Mutations in a minibinder against a bacterial DUF559 domain-containing protein

An arginine on a helix of the target, a bacterial DUF559 domain-containing protein, marks a site where positive charges lie beside aromatic and aliphatic side chains. Facing it is a two-helix binder of 63 residues.

Target sequence: MPIQKNLLQSNFHLPYNPKLIERAKELRKNMTPAEKKLWNEYLKNFKFRVFRQRPIDNFIVDFYCPSLKLVIEVDGDSHFTPEGKNYDMERTEMLKGYGLKMMRFTNNDVLKNFAGVCGIIEELIASSNNL

Starting binder sequence: SIKEEIENELETMVLLVNRGYMRLARLIRKRGGEDAEEQLRELRRIAMRALRAIYKALDEVNQ

Structure prediction before any mutation:
Amino acid sequence: MPIQKNLLQSNFHLPYNPKLIERAKELRKNMTPAEKKLWNEYLKNFKFRVFRQRPIDNFIVDFYCPSLKLVIEVDGDSHFTPEGKNYDMERTEMLKGYGLKMMRFTNNDVLKNFAGVCGIIEELIASSNNL
Amino acid sequence: SIKEEIENELETMVLLVNRGYMRLARLIRKRGGEDAEEQLRELRRIAMRALRAIYKALDEVNQ
């Protein structure tokens, strides 16, 4: 059924597990200082709509820009625990499966080199000709 | 702050509209029938109108 496939492939919204709705709401209330800084000082007024703490599939991503197919993560250490590594692998495969790009910054990148973080994001925009 | 709470609720509403759209669309396809395609188009129009209103409200809260 071609019409059903077209509706599923629209850029309306990516699918997500609805059990994550309340957790996403909680995460938006309790964003880390680095996440708050990046949101309030840059992404909230970005030239493209950005969603924060957005469920995609079975994961919640820190920031998602649908127009750029871009996920931005600000995270601490997902060190060498097997659960942490398996989760990161699943997350990476999910992003690939949806055709999403990822930029990852540390808390220190955002808090200590904010201009650098914004500059890297602006370089992505310039190279993609989405200005 | 109250502003931040309003933004959070509006962001949650976007998710709920998407969820409702996807569930109803799936049910309409499963039922089928000669009017299924028109019902799907109408459902999409309703969902898109709701999302545009929510996005406008988000923009107004932010300035």

That arginine, R28, meets N8, E11 and T12 on the binder's first helix, while the second helix rests against target F12 and F51. All structures and outcomes here are computed, and none has been confirmed by experiment. Each candidate is compared with the parent sequence, the best design so far, and its mutations are carried forward only if it ranks higher.

What does E to F at position 37 of the binder do to the interaction with the target?

Prediction: It loosens the interaction. Binder E37, on the second helix, has no steady contact with the target, and the candidate cannot be placed reliably, so contacts do not explain the loss.

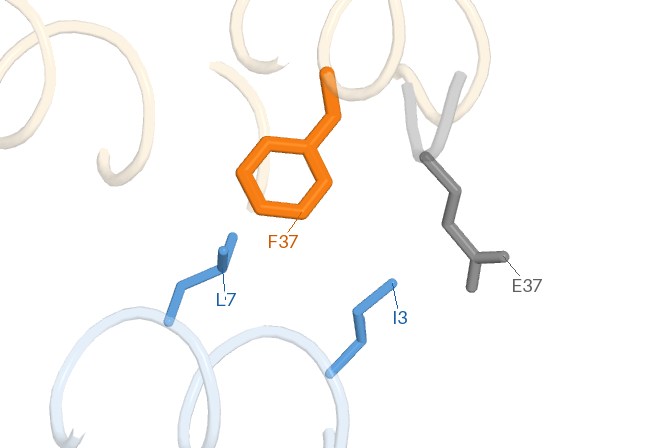
E to F at position 37, overlaid on the parent's pose, with the old side chain gray, the new one orange and target I3 and L7 blue. The close-ups each come from a single predicted structure, whose polar contacts are dashed; a bond that most other predictions lack is treated as absent in the text.

Do N to E at position 8 and R to N at position 44 together strengthen binding?

Prediction: No, modelled binding gets weaker. Binder N8 hydrogen-bonds to target R28 and the backbone of K25, whereas binder R44 has no steady partner. Losing those bonds may matter, but the new pose is uncertain and neither mutation is tested alone.

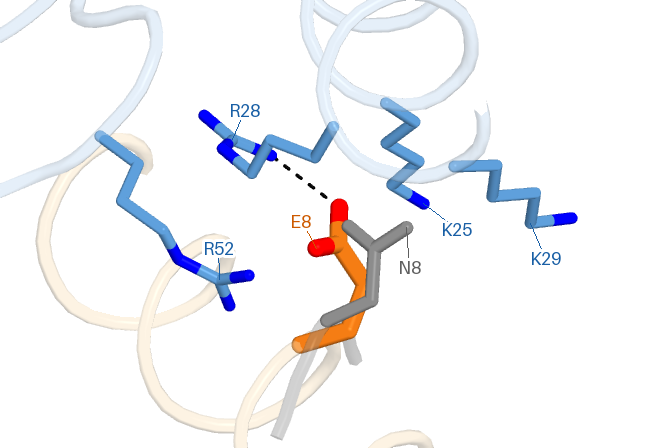
N to E at position 8, with target K25, R28, K29 and R52.

Suppose E to Y at position 11 and L to V at position 16 were introduced. What would happen to binding?

Prediction: It would probably weaken. Binder E11 forms a salt bridge with target R52, and binder L16 grazes target Y16 and I21. Tyrosine cannot supply that charge, but with paired mutations and no dependable pose, the cause stays open.

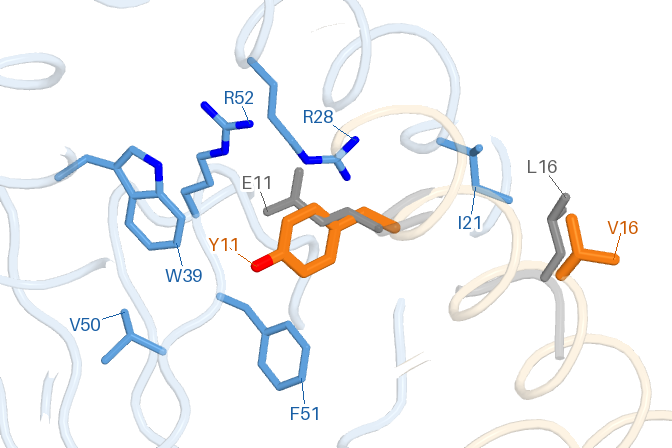
E to Y at position 11 and L to V at position 16, overlaid on the parent's pose, with target I21, R28 and R52.

How does L to W at position 15 affect the interaction?

Prediction: The interaction loosens. Binder L15 nestles against target Y16, R54 and P55 and makes a backbone hydrogen bond to that tyrosine. Tryptophan may be too bulky here, though its placement is unresolved.

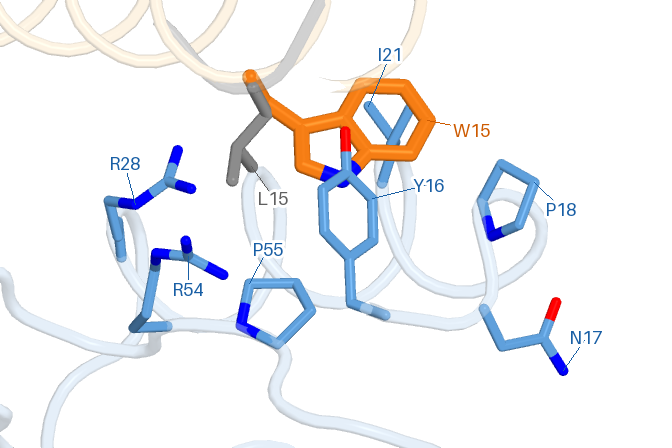
L to W at position 15, overlaid on the parent's pose, with target Y16, I21, R54 and P55.

Does L to V at position 58 strengthen binding?

Prediction: No, binding is expected to weaken. Binder L58, on the second helix, only brushes target R49. The valine candidate has no reliable pose, and so faint a contact leaves the result unexplained.

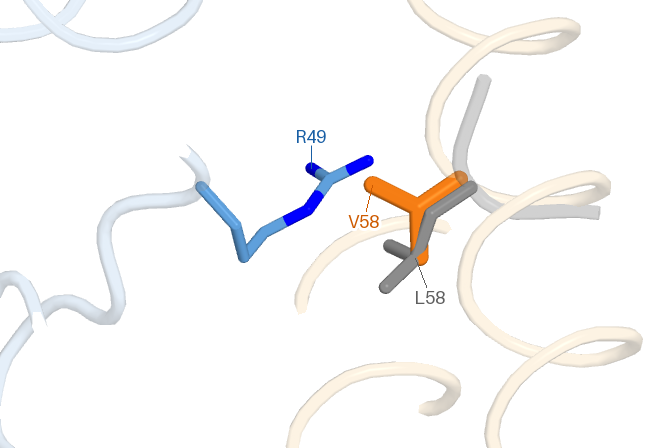
L to V at position 58, with target R49.

What would happen to binding with N to E at position 18?

Prediction: It would likely improve greatly, and this candidate becomes the parent sequence. Binder N18 lies against target F12, whereas E18 forms a salt bridge with target R54. Binder L15 also gains contact with target I21. The new charge pair plausibly anchors this stretch of the first helix.

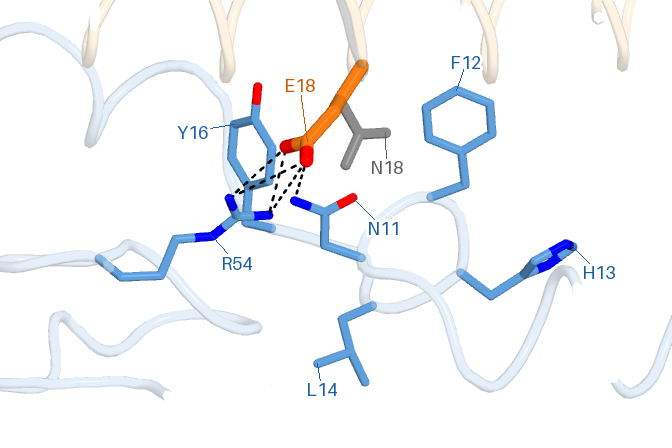
N to E at position 18, with target F12, Y16 and R54.

What does L to Y at position 16 do to the interaction?

Prediction: It tightens the modelled interaction and is carried forward. Where leucine only skims the surface, the binder's tyrosine rests on target I21 and hydrogen-bonds to E22. A ring tipped with a hydroxyl seems to suit these nonpolar and acidic neighbours. Binder E18 also gains a hydrogen bond to target Y16, and binder T12 replaces N8 in packing against target K25.

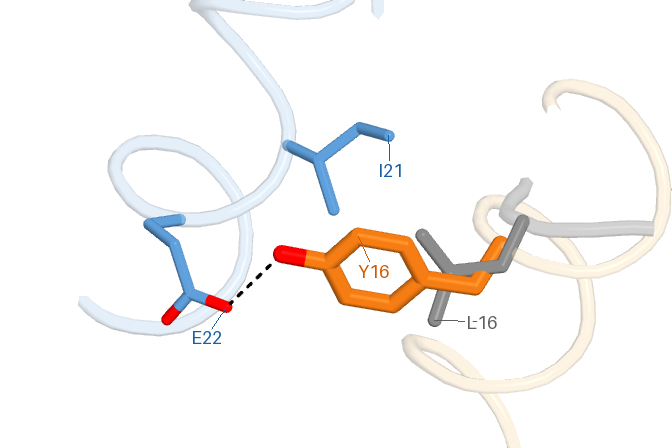
L to Y at position 16, with target I21 and E22.

Does M to R at position 22 strengthen binding?

Prediction: No, computed binding stays about the same, so methionine remains. Binder M22 touches target H13, while arginine hydrogen-bonds to the backbone of target H13 and L14 and leans on P15. Added contacts need not bring a net gain.

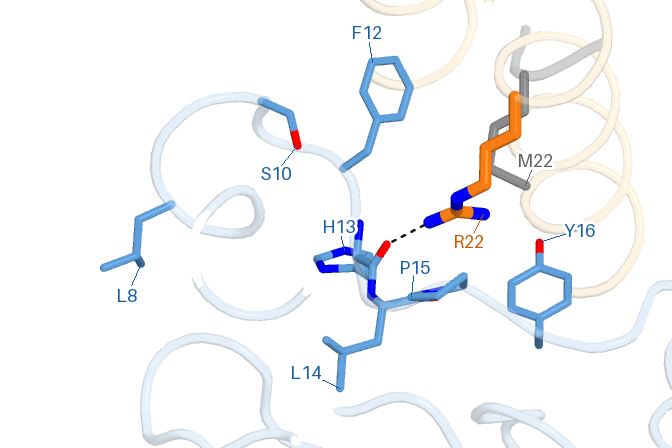
M to R at position 22, with target H13, L14 and P15.

Suppose T to Y at position 12 were introduced. How would binding respond?

Prediction: It would probably weaken sharply. Binder T12 sits against target K25 and hydrogen-bonds to R28. No trustworthy pose emerges with tyrosine, whose ring may not fit where the small threonine does.

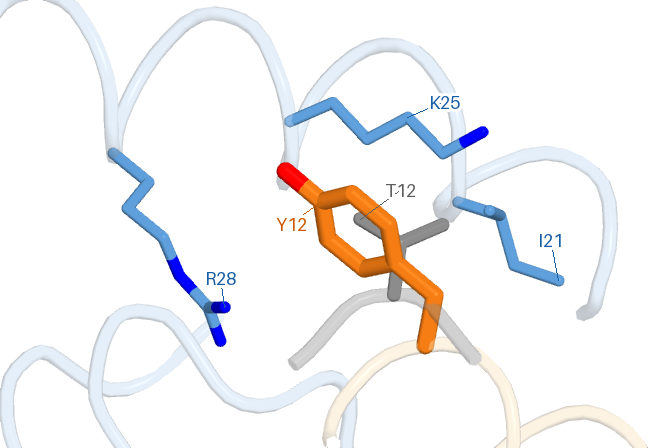
T to Y at position 12, with target I21, K25 and R28.

What does Y to R at position 16 do to the interaction?

Prediction: It loosens the interaction. Arginine forms a salt bridge with target E22 but gives up tyrosine's contact with target I21, and binder E18 loses its hydrogen bond to target Y16. Covering the nonpolar surface appears more useful here than pairing charges.

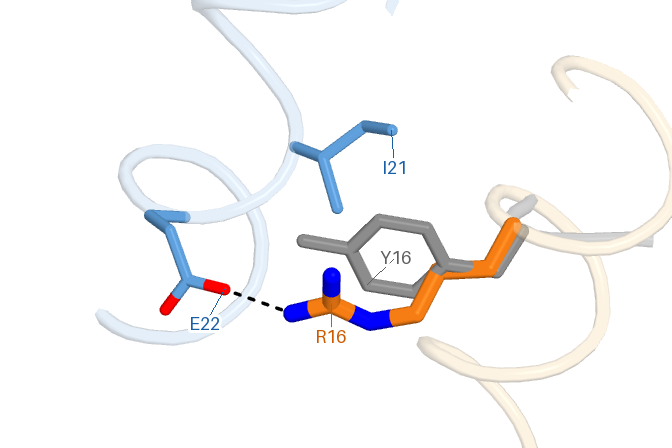
Y to R at position 16, with target I21 and E22.

Does R to E at position 23 strengthen binding?

Prediction: No, expected binding is about the same, and the parent sequence stays. Neither side chain keeps in touch with the target, which probably explains why the charge reversal is tolerated.

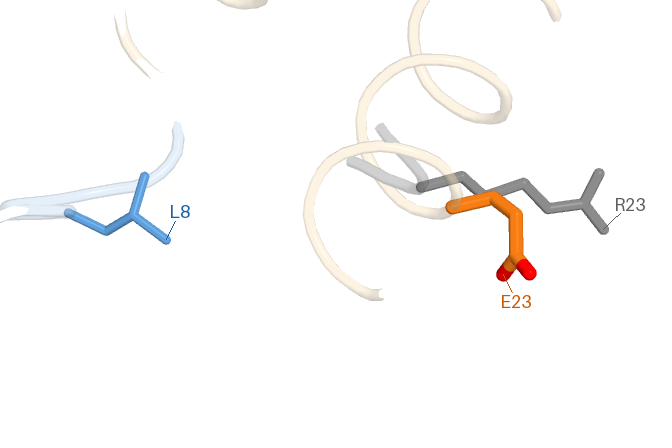
R to E at position 23, with target L8.

If the binder carried N to F at position 8, what would happen to binding?

Prediction: It would likely become far weaker. Phenylalanine lies against target R28, K29 and R52 but cannot make asparagine's hydrogen bonds to R28 and the K25 backbone. The links from binder E18 to target Y16 and from binder Y55 to target R49 also go. Bulk seems a poor substitute for these polar bonds.

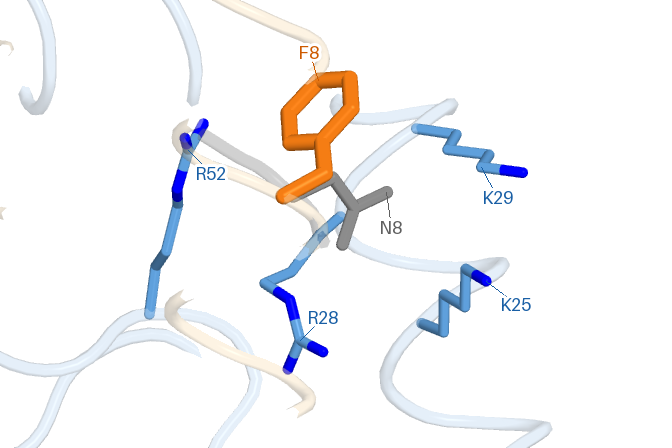
N to F at position 8, with target K25, R28, K29 and R52.

How does L to Y at position 15 affect the interaction?

Prediction: The interaction loosens. Tyrosine keeps leucine's contacts and adds a hydrogen bond to target R54, but binder E18 loses its salt bridge to that arginine, and binder R19 leaves target I21. As with tryptophan, a large ring may crowd this spot.

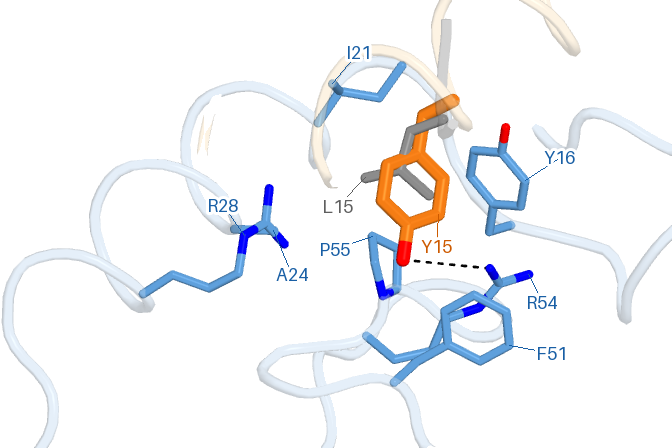
L to Y at position 15, with target Y16, I21, R54 and P55.

Does E to Q at position 9 strengthen binding?

Prediction: No, modelled binding gets weaker. Binder E9 forms a salt bridge with target K25, which the similarly sized but neutral glutamine hardly contacts. This suggests that the charge matters.

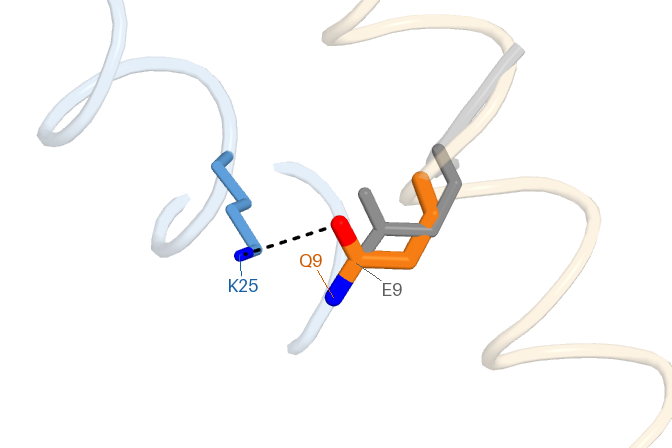
E to Q at position 9, with target K25.

Suppose N to E at position 8 and L to V at position 15 were introduced. What would happen to binding?

Prediction: It would probably weaken greatly. Binder N8's hydrogen bonds to target K25 and R28 are at stake, as is binder L15's fit against target Y16, I21, R54 and P55. The new pose is uncertain, and either mutation or both could be responsible.

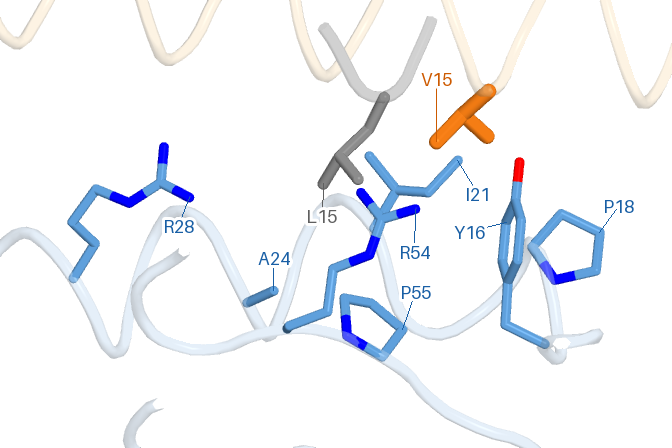
L to V at position 15, with target Y16, I21, R54 and P55.

What does E to N at position 18 do to the interaction?

Prediction: It loosens the interaction severely. Binder E18 touches target H13, hydrogen-bonds to target Y16 and pairs with R54, while asparagine merely grazes target F12 and Y16. Binder R19 also loses contact with target I21. This reversal supports the idea of glutamate as an anchor.

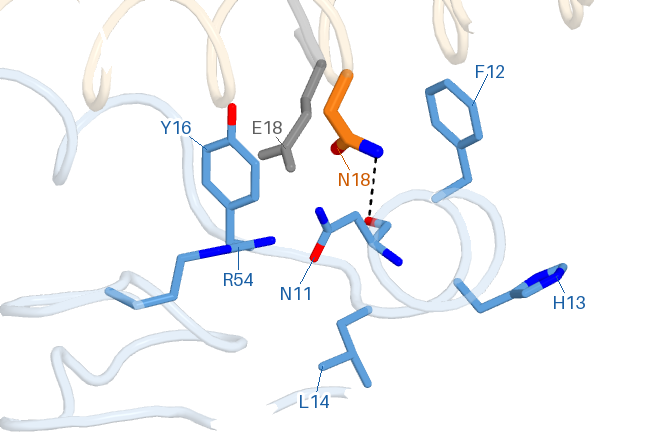
E to N at position 18, with target F12, H13, Y16 and R54.

Does N to D at position 8 strengthen binding?

Prediction: No, computed binding gets much weaker. Aspartate forms salt bridges with target K25 and R28, but lacks the amide that can donate a hydrogen bond to the K25 backbone. Elsewhere, binder V14, Y21 and L58 gain contacts, while binder E18 loses its bond to target Y16 and binder Y55 leaves target R49. Glutamate and phenylalanine also lack that donor, so the backbone bond may be what counts.

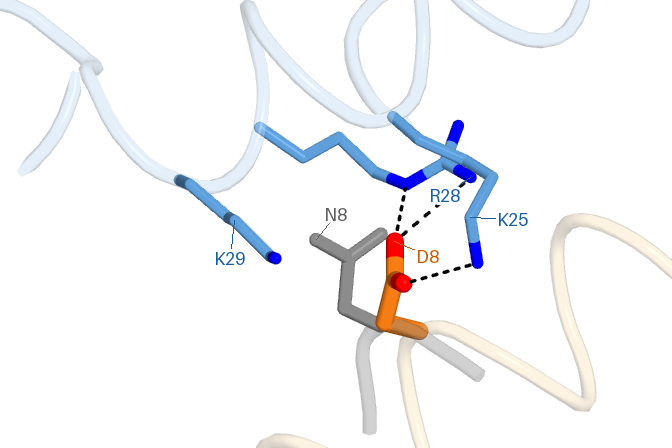
N to D at position 8, with target K25, R28 and K29.

What would happen to binding with E to D at position 9 and R to A at position 19?

Prediction: It would likely improve, and both mutations are kept. Binder D9 preserves the salt bridge with target K25. Binder A19 still touches target P18 but lacks arginine's contact with I21. A shorter acid, or less positive charge facing a basic site, might help, but neither mutation can be credited alone.

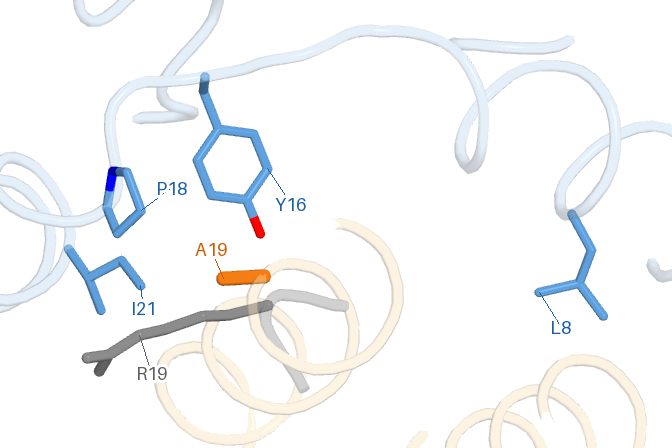
R to A at position 19, with target P18 and I21.

The best design overall carries D9, Y16, E18 and A19, and is predicted to bind far better than the start, with a confidently modelled interface.

Final binder sequence: SIKEEIENDLETMVLYVEAGYMRLARLIRKRGGEDAEEQLRELRRIAMRALRAIYKALDEVNQ

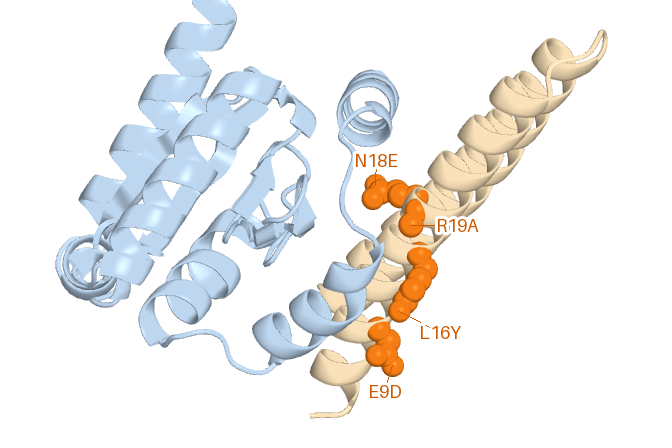
The whole final complex, with the target pale blue, the binder pale orange and side chains that differ from the start as orange spheres.

Against this target, the predictions favor acids along the binder's first helix: above all E18 for target R54, with an acid at position 9 for target K25. Binder E7 and E11 also pair with target R52, and E11 with R28. Among these acids, the favored binder residues are asparagine at 8 for the target's backbone, compact threonine at 12 for target R28, leucine at 15 for the surface around target Y16 and P55, and tyrosine at 16 for target I21 and E22.

On the binder's second helix, R44, A47 and L51 cover target F12, Y55 meets target R49 and F51, and D59 pairs with target R49, though their individual contributions are untested. The predictions disfavor aromatic rings at binder positions 8, 12 and 15, arginine at 16, loss of the charge at 9 or 18, and an acid at 8, however positive its surroundings.